Engineer: What is the target?

Analyst: It is the leucine-responsive regulatory protein from Eubacteriales, possibly just one domain of it. The binder is a 63-residue minibinder. Every outcome here is a prediction drawn from a modeled structure of the pair, and none is measured.

Engineer: The target sequence is: MTKKEKLVDLLRQDARLSNEQLAAMLDTSADDVAAMIAELEKSGMIIGYTAIINEEEFDRNSVCAFIEVRVSPEIQCGYDDVAAVIAQYDEVSSVYLMSGGYDLAVTIKGTNLRDVAMFVTDRLAPLGGVLSTTTHFILHRYKEKDKMFLKNTDERSLVSP

The starting binder is: SERFRRRLKALIDQFAELVEFDRNNPDFEVKSISLTLWPDERAEVTRRYSLNGRDIEEVIDIR

Structure prediction before any mutation:
Amino acid sequence: MTKKEKLVDLLRQDARLSNEQLAAMLDTSADDVAAMIAELEKSGMIIGYTAIINEEEFDRNSVCAFIEVRVSPEIQCGYDDVAAVIAQYDEVSSVYLMSGGYDLAVTIKGTNLRDVAMFVTDRLAPLGGVLSTTTHFILHRYKEKDKMFLKNTDERSLVSP
Amino acid sequence: SERFRRRLKALIDQFAELVEFDRNNPDFEVKSISLTLWPDERAEVTRRYSLNGRDIEEVIDIR
């Protein structure tokens, strides 16, 4: 595995590691790490960085939803145009083109069930080319982006080391 | 239409009440909630919950 590939793996696990920490782990200089990170960002290999927030701990009314979107094949330029419009909404956290069952998978977040439902009703369902939407309200997130939402201590329904 | 939207809002508000009821009542648990929308102002809501250990599924249509 190349040094650059090892760097990506370390950042995948913990992007808050300092260049000095990464340099020690990779047996190289902090300047070499800084140069590699800059190259990865410039090339688009690293798209960005974000915190993964456990919204339930802050606001029990906070709701995420997974939305199946079925798109008419009559839309010019196909699914990409619909996906691009959907992706522009701040409420939307992901958009995927699916291999079957439905056309786009969309995830959104909101302050409560009503906001999520009305966003779908007002913004997604009326979009040109959308044949139907099916919204599944996410009751709890167990794991996302390799991060667990439960602490390493035992929960009533979970066993952990 | 405004009537469809009002009916849908009322149904969504009922879901929020069920989630709150779950928090305050250990014998009740919301299992899933889904909402399907079609362009002809038709909606279908499916909800599943457990009450006193029994699983219940309800399908509600709005036209």

Where do they meet?

Analyst: The binder's first helix lies against a target helix spanning L113 to D122. Its first strand pairs through backbone hydrogen bonds with the target strand running from L131 to F137. Target loop residues R60 and L139 flank the site.

Engineer: Each round mutates the best binder so far, the parent sequence. Does K9→A tend to improve or spoil binding?

Analyst: It is predicted to improve it, and is carried forward. K9, on the binder's helix, rests against target M118 but puts a positive charge near target R114. Alanine keeps the M118 contact, so the gain probably comes from removing that repulsion.

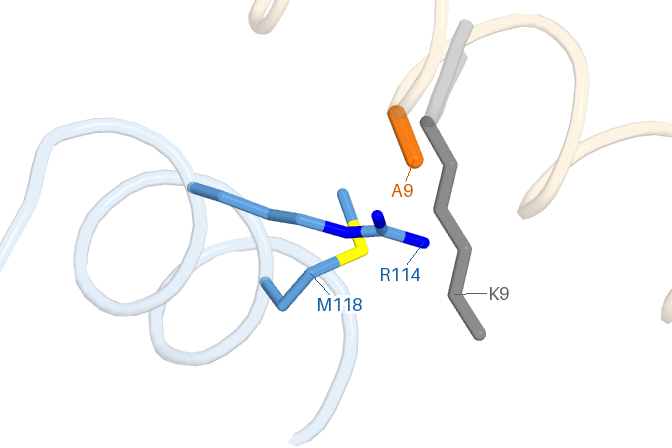
K9→A beside target R114 and M118, with the old side chain gray, the new one orange and target residues blue. The close-ups each come from a single predicted structure, whose polar contacts are dashed; the discussion ignores those that don't recur across predictions.

Engineer: Does the F15→Y + R23→S variant hold on more tightly?

Analyst: Seemingly not; its predicted grip loosens, so the parent stays. On the binder's helix, F15 touches target L113, while R23 lies against target R60 and hydrogen bonds to its backbone. Neither replacement keeps a steady contact. Binder E20 also loses its salt bridge to R60, though binder L35 gains contact with target A117. The two mutations' effects cannot be separated.

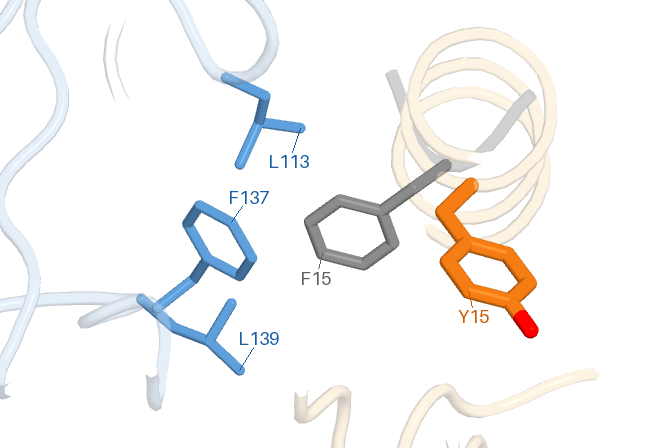
F15→Y with target L113, F137 and L139.

Engineer: Is R23→D + I33→Y a stronger or weaker binder than the parent sequence?

Analyst: Neither; it is modeled about on par and is not kept. Binder residues 23 and 20 again let go of R60. On the binder's strand, tyrosine preserves isoleucine's backbone bond and packing with target F137, and neighboring S34 gains a hydrogen bond to target H136. Either the R60 contacts matter little or the strand compensates.

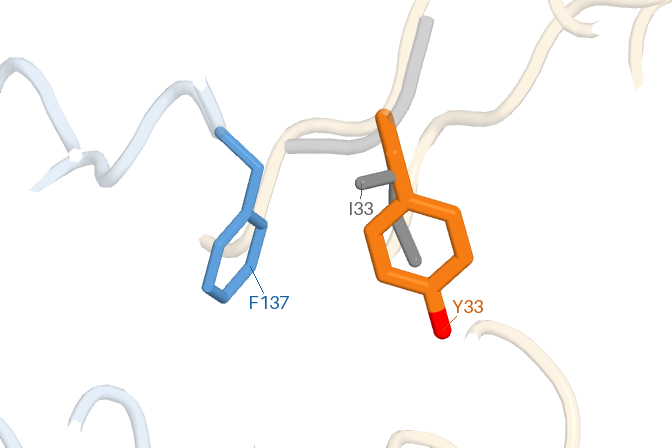
I33→Y with target F137.

Engineer: Does I12→M impair binding?

Analyst: No, it improves predicted binding and joins the parent sequence. In the parent, this helix position meets target L113, A117 and F137. Methionine keeps those and also reaches R114. Binder L35 gains contact with A117, while binder L8 leaves T121. A longer, flexible, nonpolar side chain plausibly fits better between the target's helix and strand.

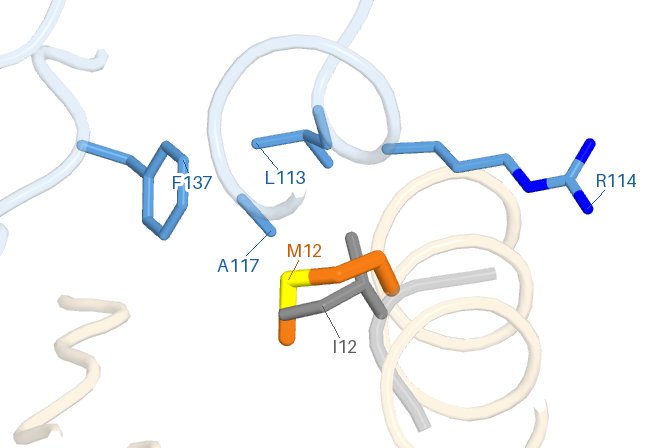
I12→M among target L113, R114, A117 and F137.

Engineer: Verdict on T36→I?

Analyst: Detrimental in the prediction, so it is dropped. T36, on the binder's strand, hydrogen bonds to target T134. Isoleucine still touches T134 but has no hydroxyl, and losing that bond is the likely cost.

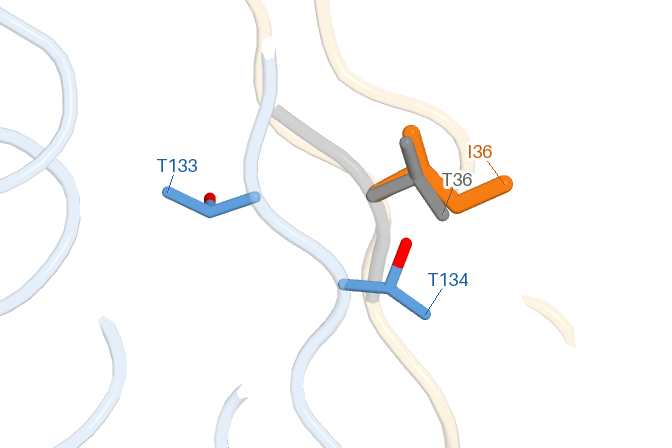
T36→I with target T133 and T134.

Engineer: What does T36→V do to binding?

Analyst: It weakens computed binding, and threonine stays. Valine is nearly threonine's shape, yet it too replaces the T134 hydrogen bond with simple packing. A new contact between binder P39 and target A125 does not make up for it. That points to the missing hydroxyl rather than size.

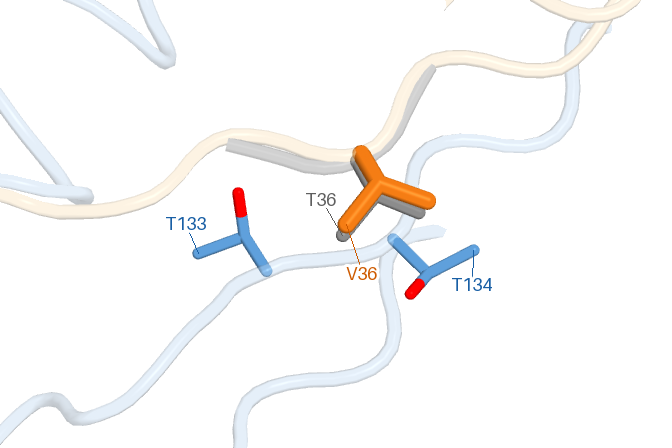
T36→V with target T133 and T134.

Engineer: Does I33→V + L35→W tend to help or hurt?

Analyst: It is predicted to hurt, and is set aside. Both strand positions keep their backbone bonds, to target F137 and T135 respectively. Valine still rests on F137, and tryptophan adds packing on T135 to leucine's contact with A117. Binder T36 also packs against T134. These contacts don't explain the loss; tryptophan may be too bulky, but it is not tested alone.

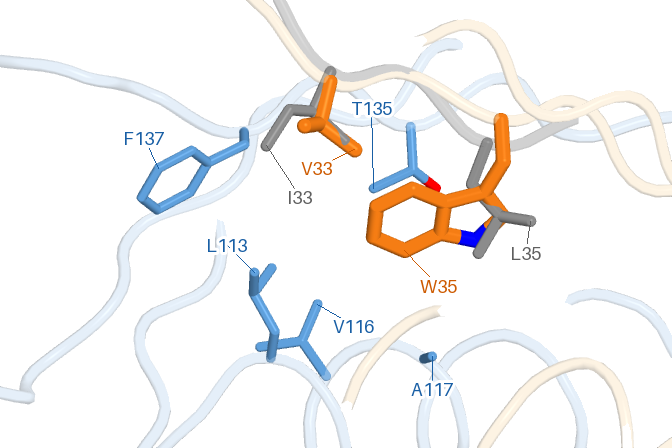
I33→V + L35→W with target L113, V116, A117, T135 and F137.

Engineer: Does L8→S + M12→V hold the target more tightly?

Analyst: Seemingly not; its predicted grip is far looser, and it is discarded. In the parent's helix, L8 covers target A117 and M118, and M12 covers L113, R114, A117 and F137. The variant has no reliable modeled placement, so its contacts are unknown. Shrinking both side chains, and making one polar, probably strips away too much hydrophobic surface.

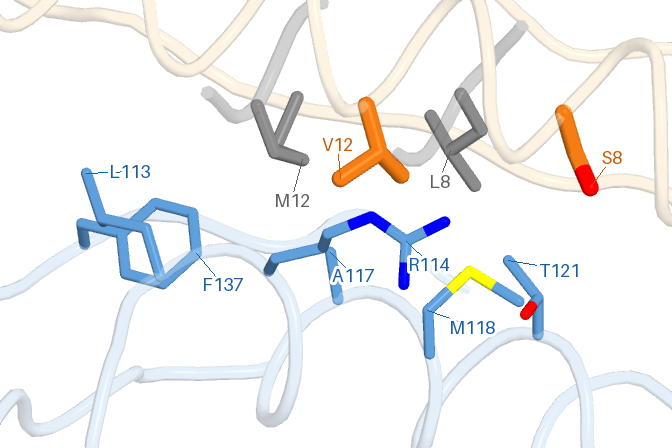
L8→S + M12→V with target L113, R114, A117, M118, T121 and F137.

Engineer: Is L35→V stronger or weaker than the parent sequence?

Analyst: Neither, about level in the prediction, so leucine stays. Valine gives up the contact with target A117 but keeps the backbone bond to T135. The strand pairing seems to matter more here than that side-chain contact.

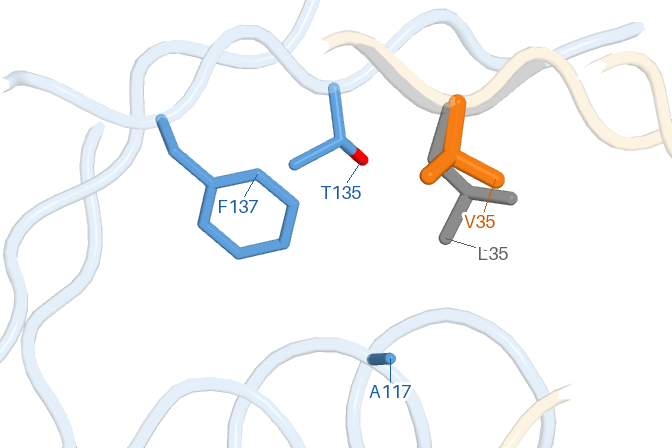
L35→V with target A117, T135 and F137.

Engineer: Does F15→A + E29→R impair binding?

Analyst: No, modeled binding improves, and both enter the parent sequence. By now F15 only grazes target L113, as does alanine. E29, on the binder's strand, has no steady partner, whereas arginine lies against target R156. That contact may help despite the like charges, but neither mutation can be credited alone.

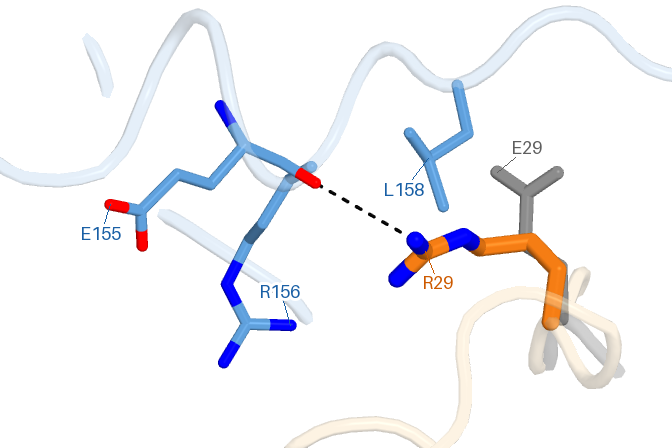
E29→R with target E155, R156 and L158.

Engineer: Verdict on T36→I in this new parent?

Analyst: Detrimental again, as predicted, and not kept. The hydrogen bond to target T134 gives way to packing, and binder L37 also loses contact with target A125. The preference for threonine holds in both backgrounds.

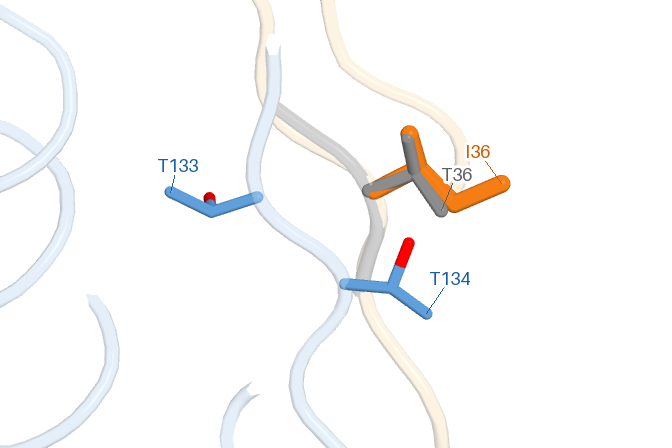
T36→I in the updated parent, with target T133 and T134.

Engineer: What does R7→E + P39→R do to binding?

Analyst: Nothing notable; predicted binding holds steady and the parent stays. Helix position 7 has no lasting target contact with either charge. In the binder's loop, P39 touches target L131. Arginine keeps that, adds packing on V130, and hydrogen bonds to the backbones of L127 and V130. The extra contacts bring no evident gain, perhaps because pinning down a flexible side chain has its own cost.

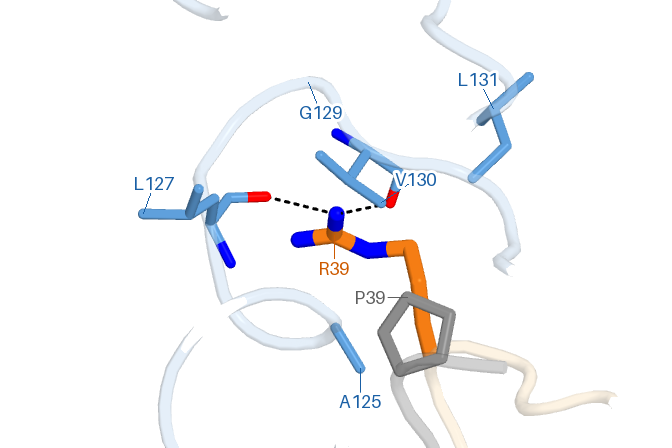
P39→R with target A125, L127, G129, V130 and L131.

Engineer: Does M12→P + L35→F tend to improve or spoil binding?

Analyst: It is predicted to spoil it badly, and is dropped. Proline loses methionine's contact with target F137. Binder L8 comes off A117 and M118, and binder A9 off R114. Phenylalanine adds packing on target V120, T135 and F137, and binder T36 on T134. Proline cannot donate a helical backbone hydrogen bond, so a distorted helix is a reasonable suspect, though phenylalanine's bulk may contribute.

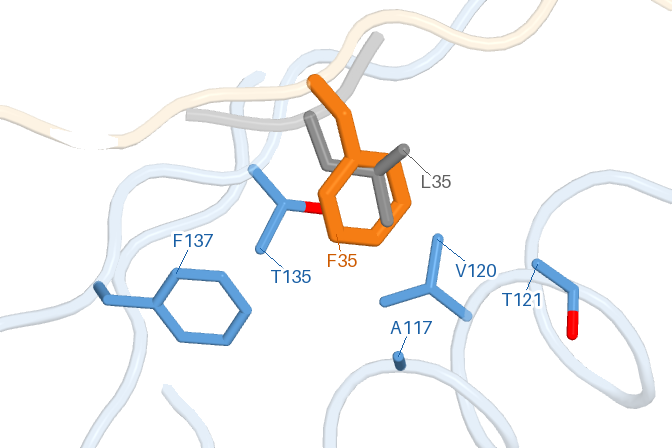
L35→F with target A117, V120, T121, T135 and F137.

Engineer: Does the A9→G variant hold on more tightly?

Analyst: Seemingly not; its computed grip stays similar, and alanine remains. A9 now rests against target R114, while glycine hydrogen bonds to it through the binder's backbone. This fits the idea that position 9 gains mainly from shedding lysine's charge.

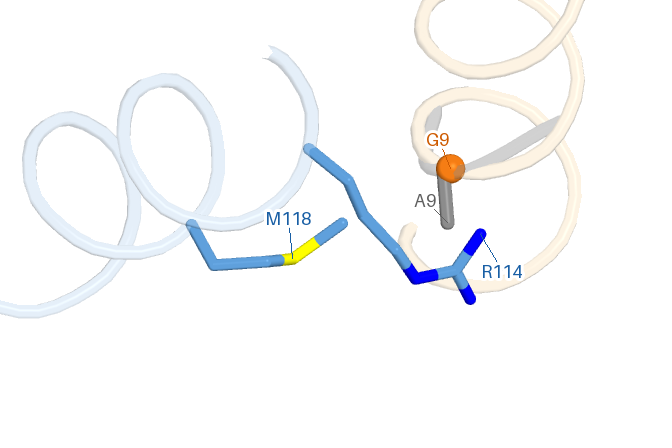
A9→G with target R114 and M118.

Engineer: Is L8→Q + V30→M stronger or weaker than the parent sequence?

Analyst: Weaker by prediction, so it is not kept. Glutamine retains target M118 but trades A117 for packing and a hydrogen bond with T121, and binder R5 gains contact with M118. Strand position 30 touches target L139 as either valine or methionine. A polar group at the largely nonpolar helix contact may be the cost, but the pair leaves that uncertain.

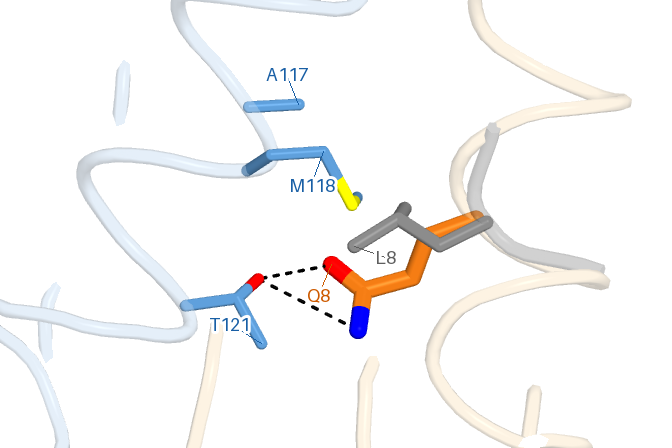
L8→Q with target A117, M118 and T121.

Engineer: Does D27→N impair binding?

Analyst: No; predicted binding is left intact, and the parent is unchanged. Neither residue makes steady target contact from this binder loop, so removing the charge would be expected to matter little.

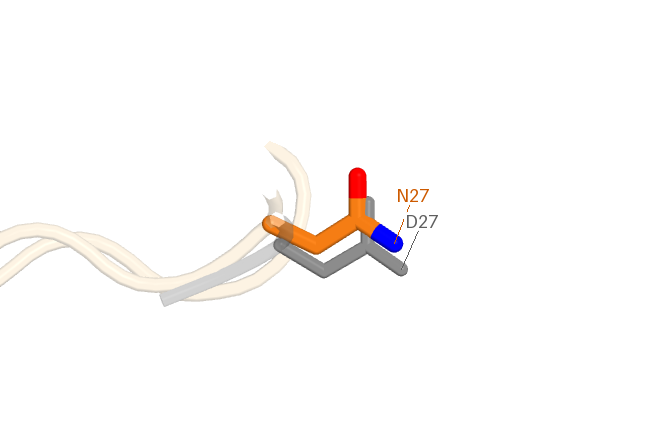
D27→N, with no target residue close enough to be drawn.

Engineer: Verdict on S34→I?

Analyst: Neutral in the model, so serine stays. From the binder's strand, it just brushes target T135, H136 and F137. Isoleucine settles against H136, but that added packing apparently contributes little.

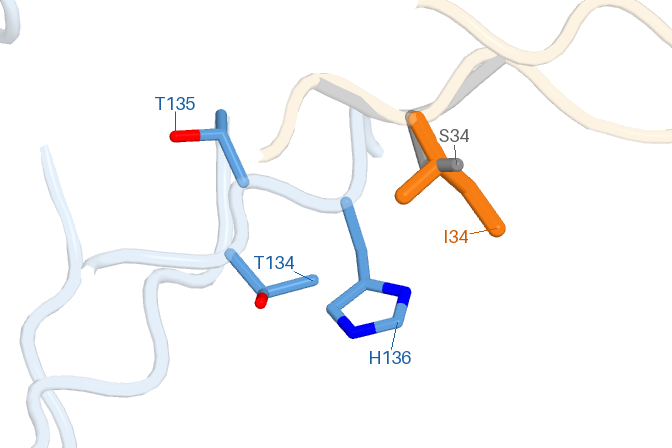
S34→I with target T134, T135 and H136.

Engineer: What does M12→E do to binding?

Analyst: It weakens predicted binding sharply and is discarded. Glutamate keeps only target A117, losing L113, R114 and F137. Binder L8 and A9 also lose their hold on the target helix. New contacts from binder A15 to L113 and S34 to H136 do not compensate. Placing a charge in this hydrophobic patch is probably costly, even with R114 nearby.

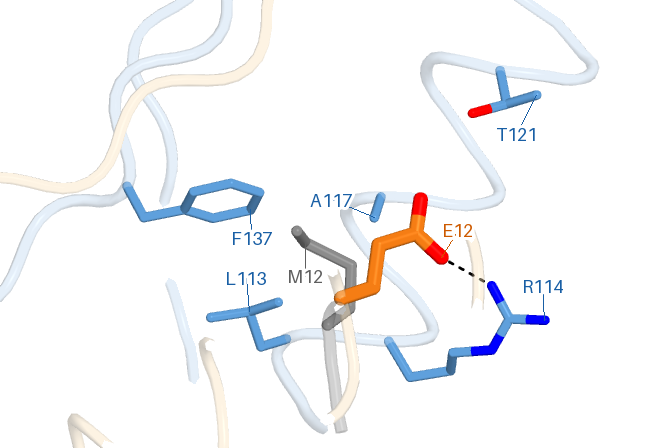
M12→E among target L113, R114, A117, T121 and F137.

Engineer: Which design comes out best overall?

Analyst: The one carrying K9→A + I12→M + F15→A + E29→R. It is predicted to bind far better than the start, with a confidently modeled interface.

Its sequence is: SERFRRRLAALMDQAAELVEFDRNNPDFRVKSISLTLWPDERAEVTRRYSLNGRDIEEVIDIR

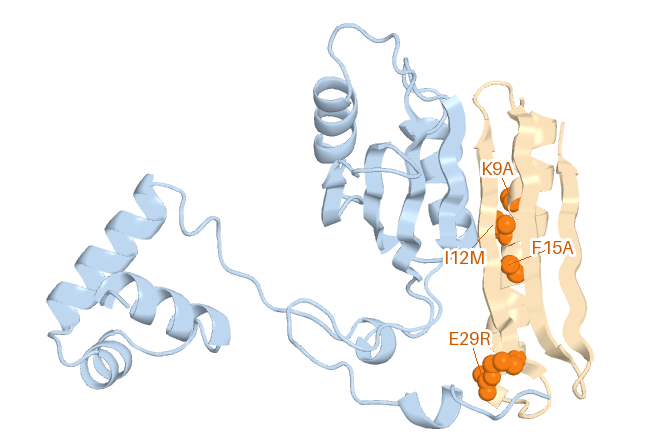
The final complex, with the target pale blue, the binder pale orange and side chains that differ from the start as orange spheres.

Engineer: So what does this target want from a binder?

Analyst: The predictions favor a nonpolar helix face against target L113, A117, M118 and F137, with methionine at binder position 12 and, less certainly, leucine at 8. Position 9 is best small and uncharged beside target R114. Binder R5 and D13 form salt bridges with target D122 and R114, though neither is varied.

Along the strand, they favor keeping the backbone pairing of binder 33, 35 and 37 with target F137, T135 and T133. Position 36 prefers threonine, which hydrogen bonds to T134, and leucine or valine suits 35. Alanine at 15 and arginine at 29 are favored as a pair, while the changes tried at 7, 27, 34 and 39 make little difference.

They argue against lysine at 9, glutamate at 12 and nonpolar replacements at 36. On the evidence of paired mutations only, they also disfavor proline or valine at 12, polar residues at 8 and large aromatics at 35.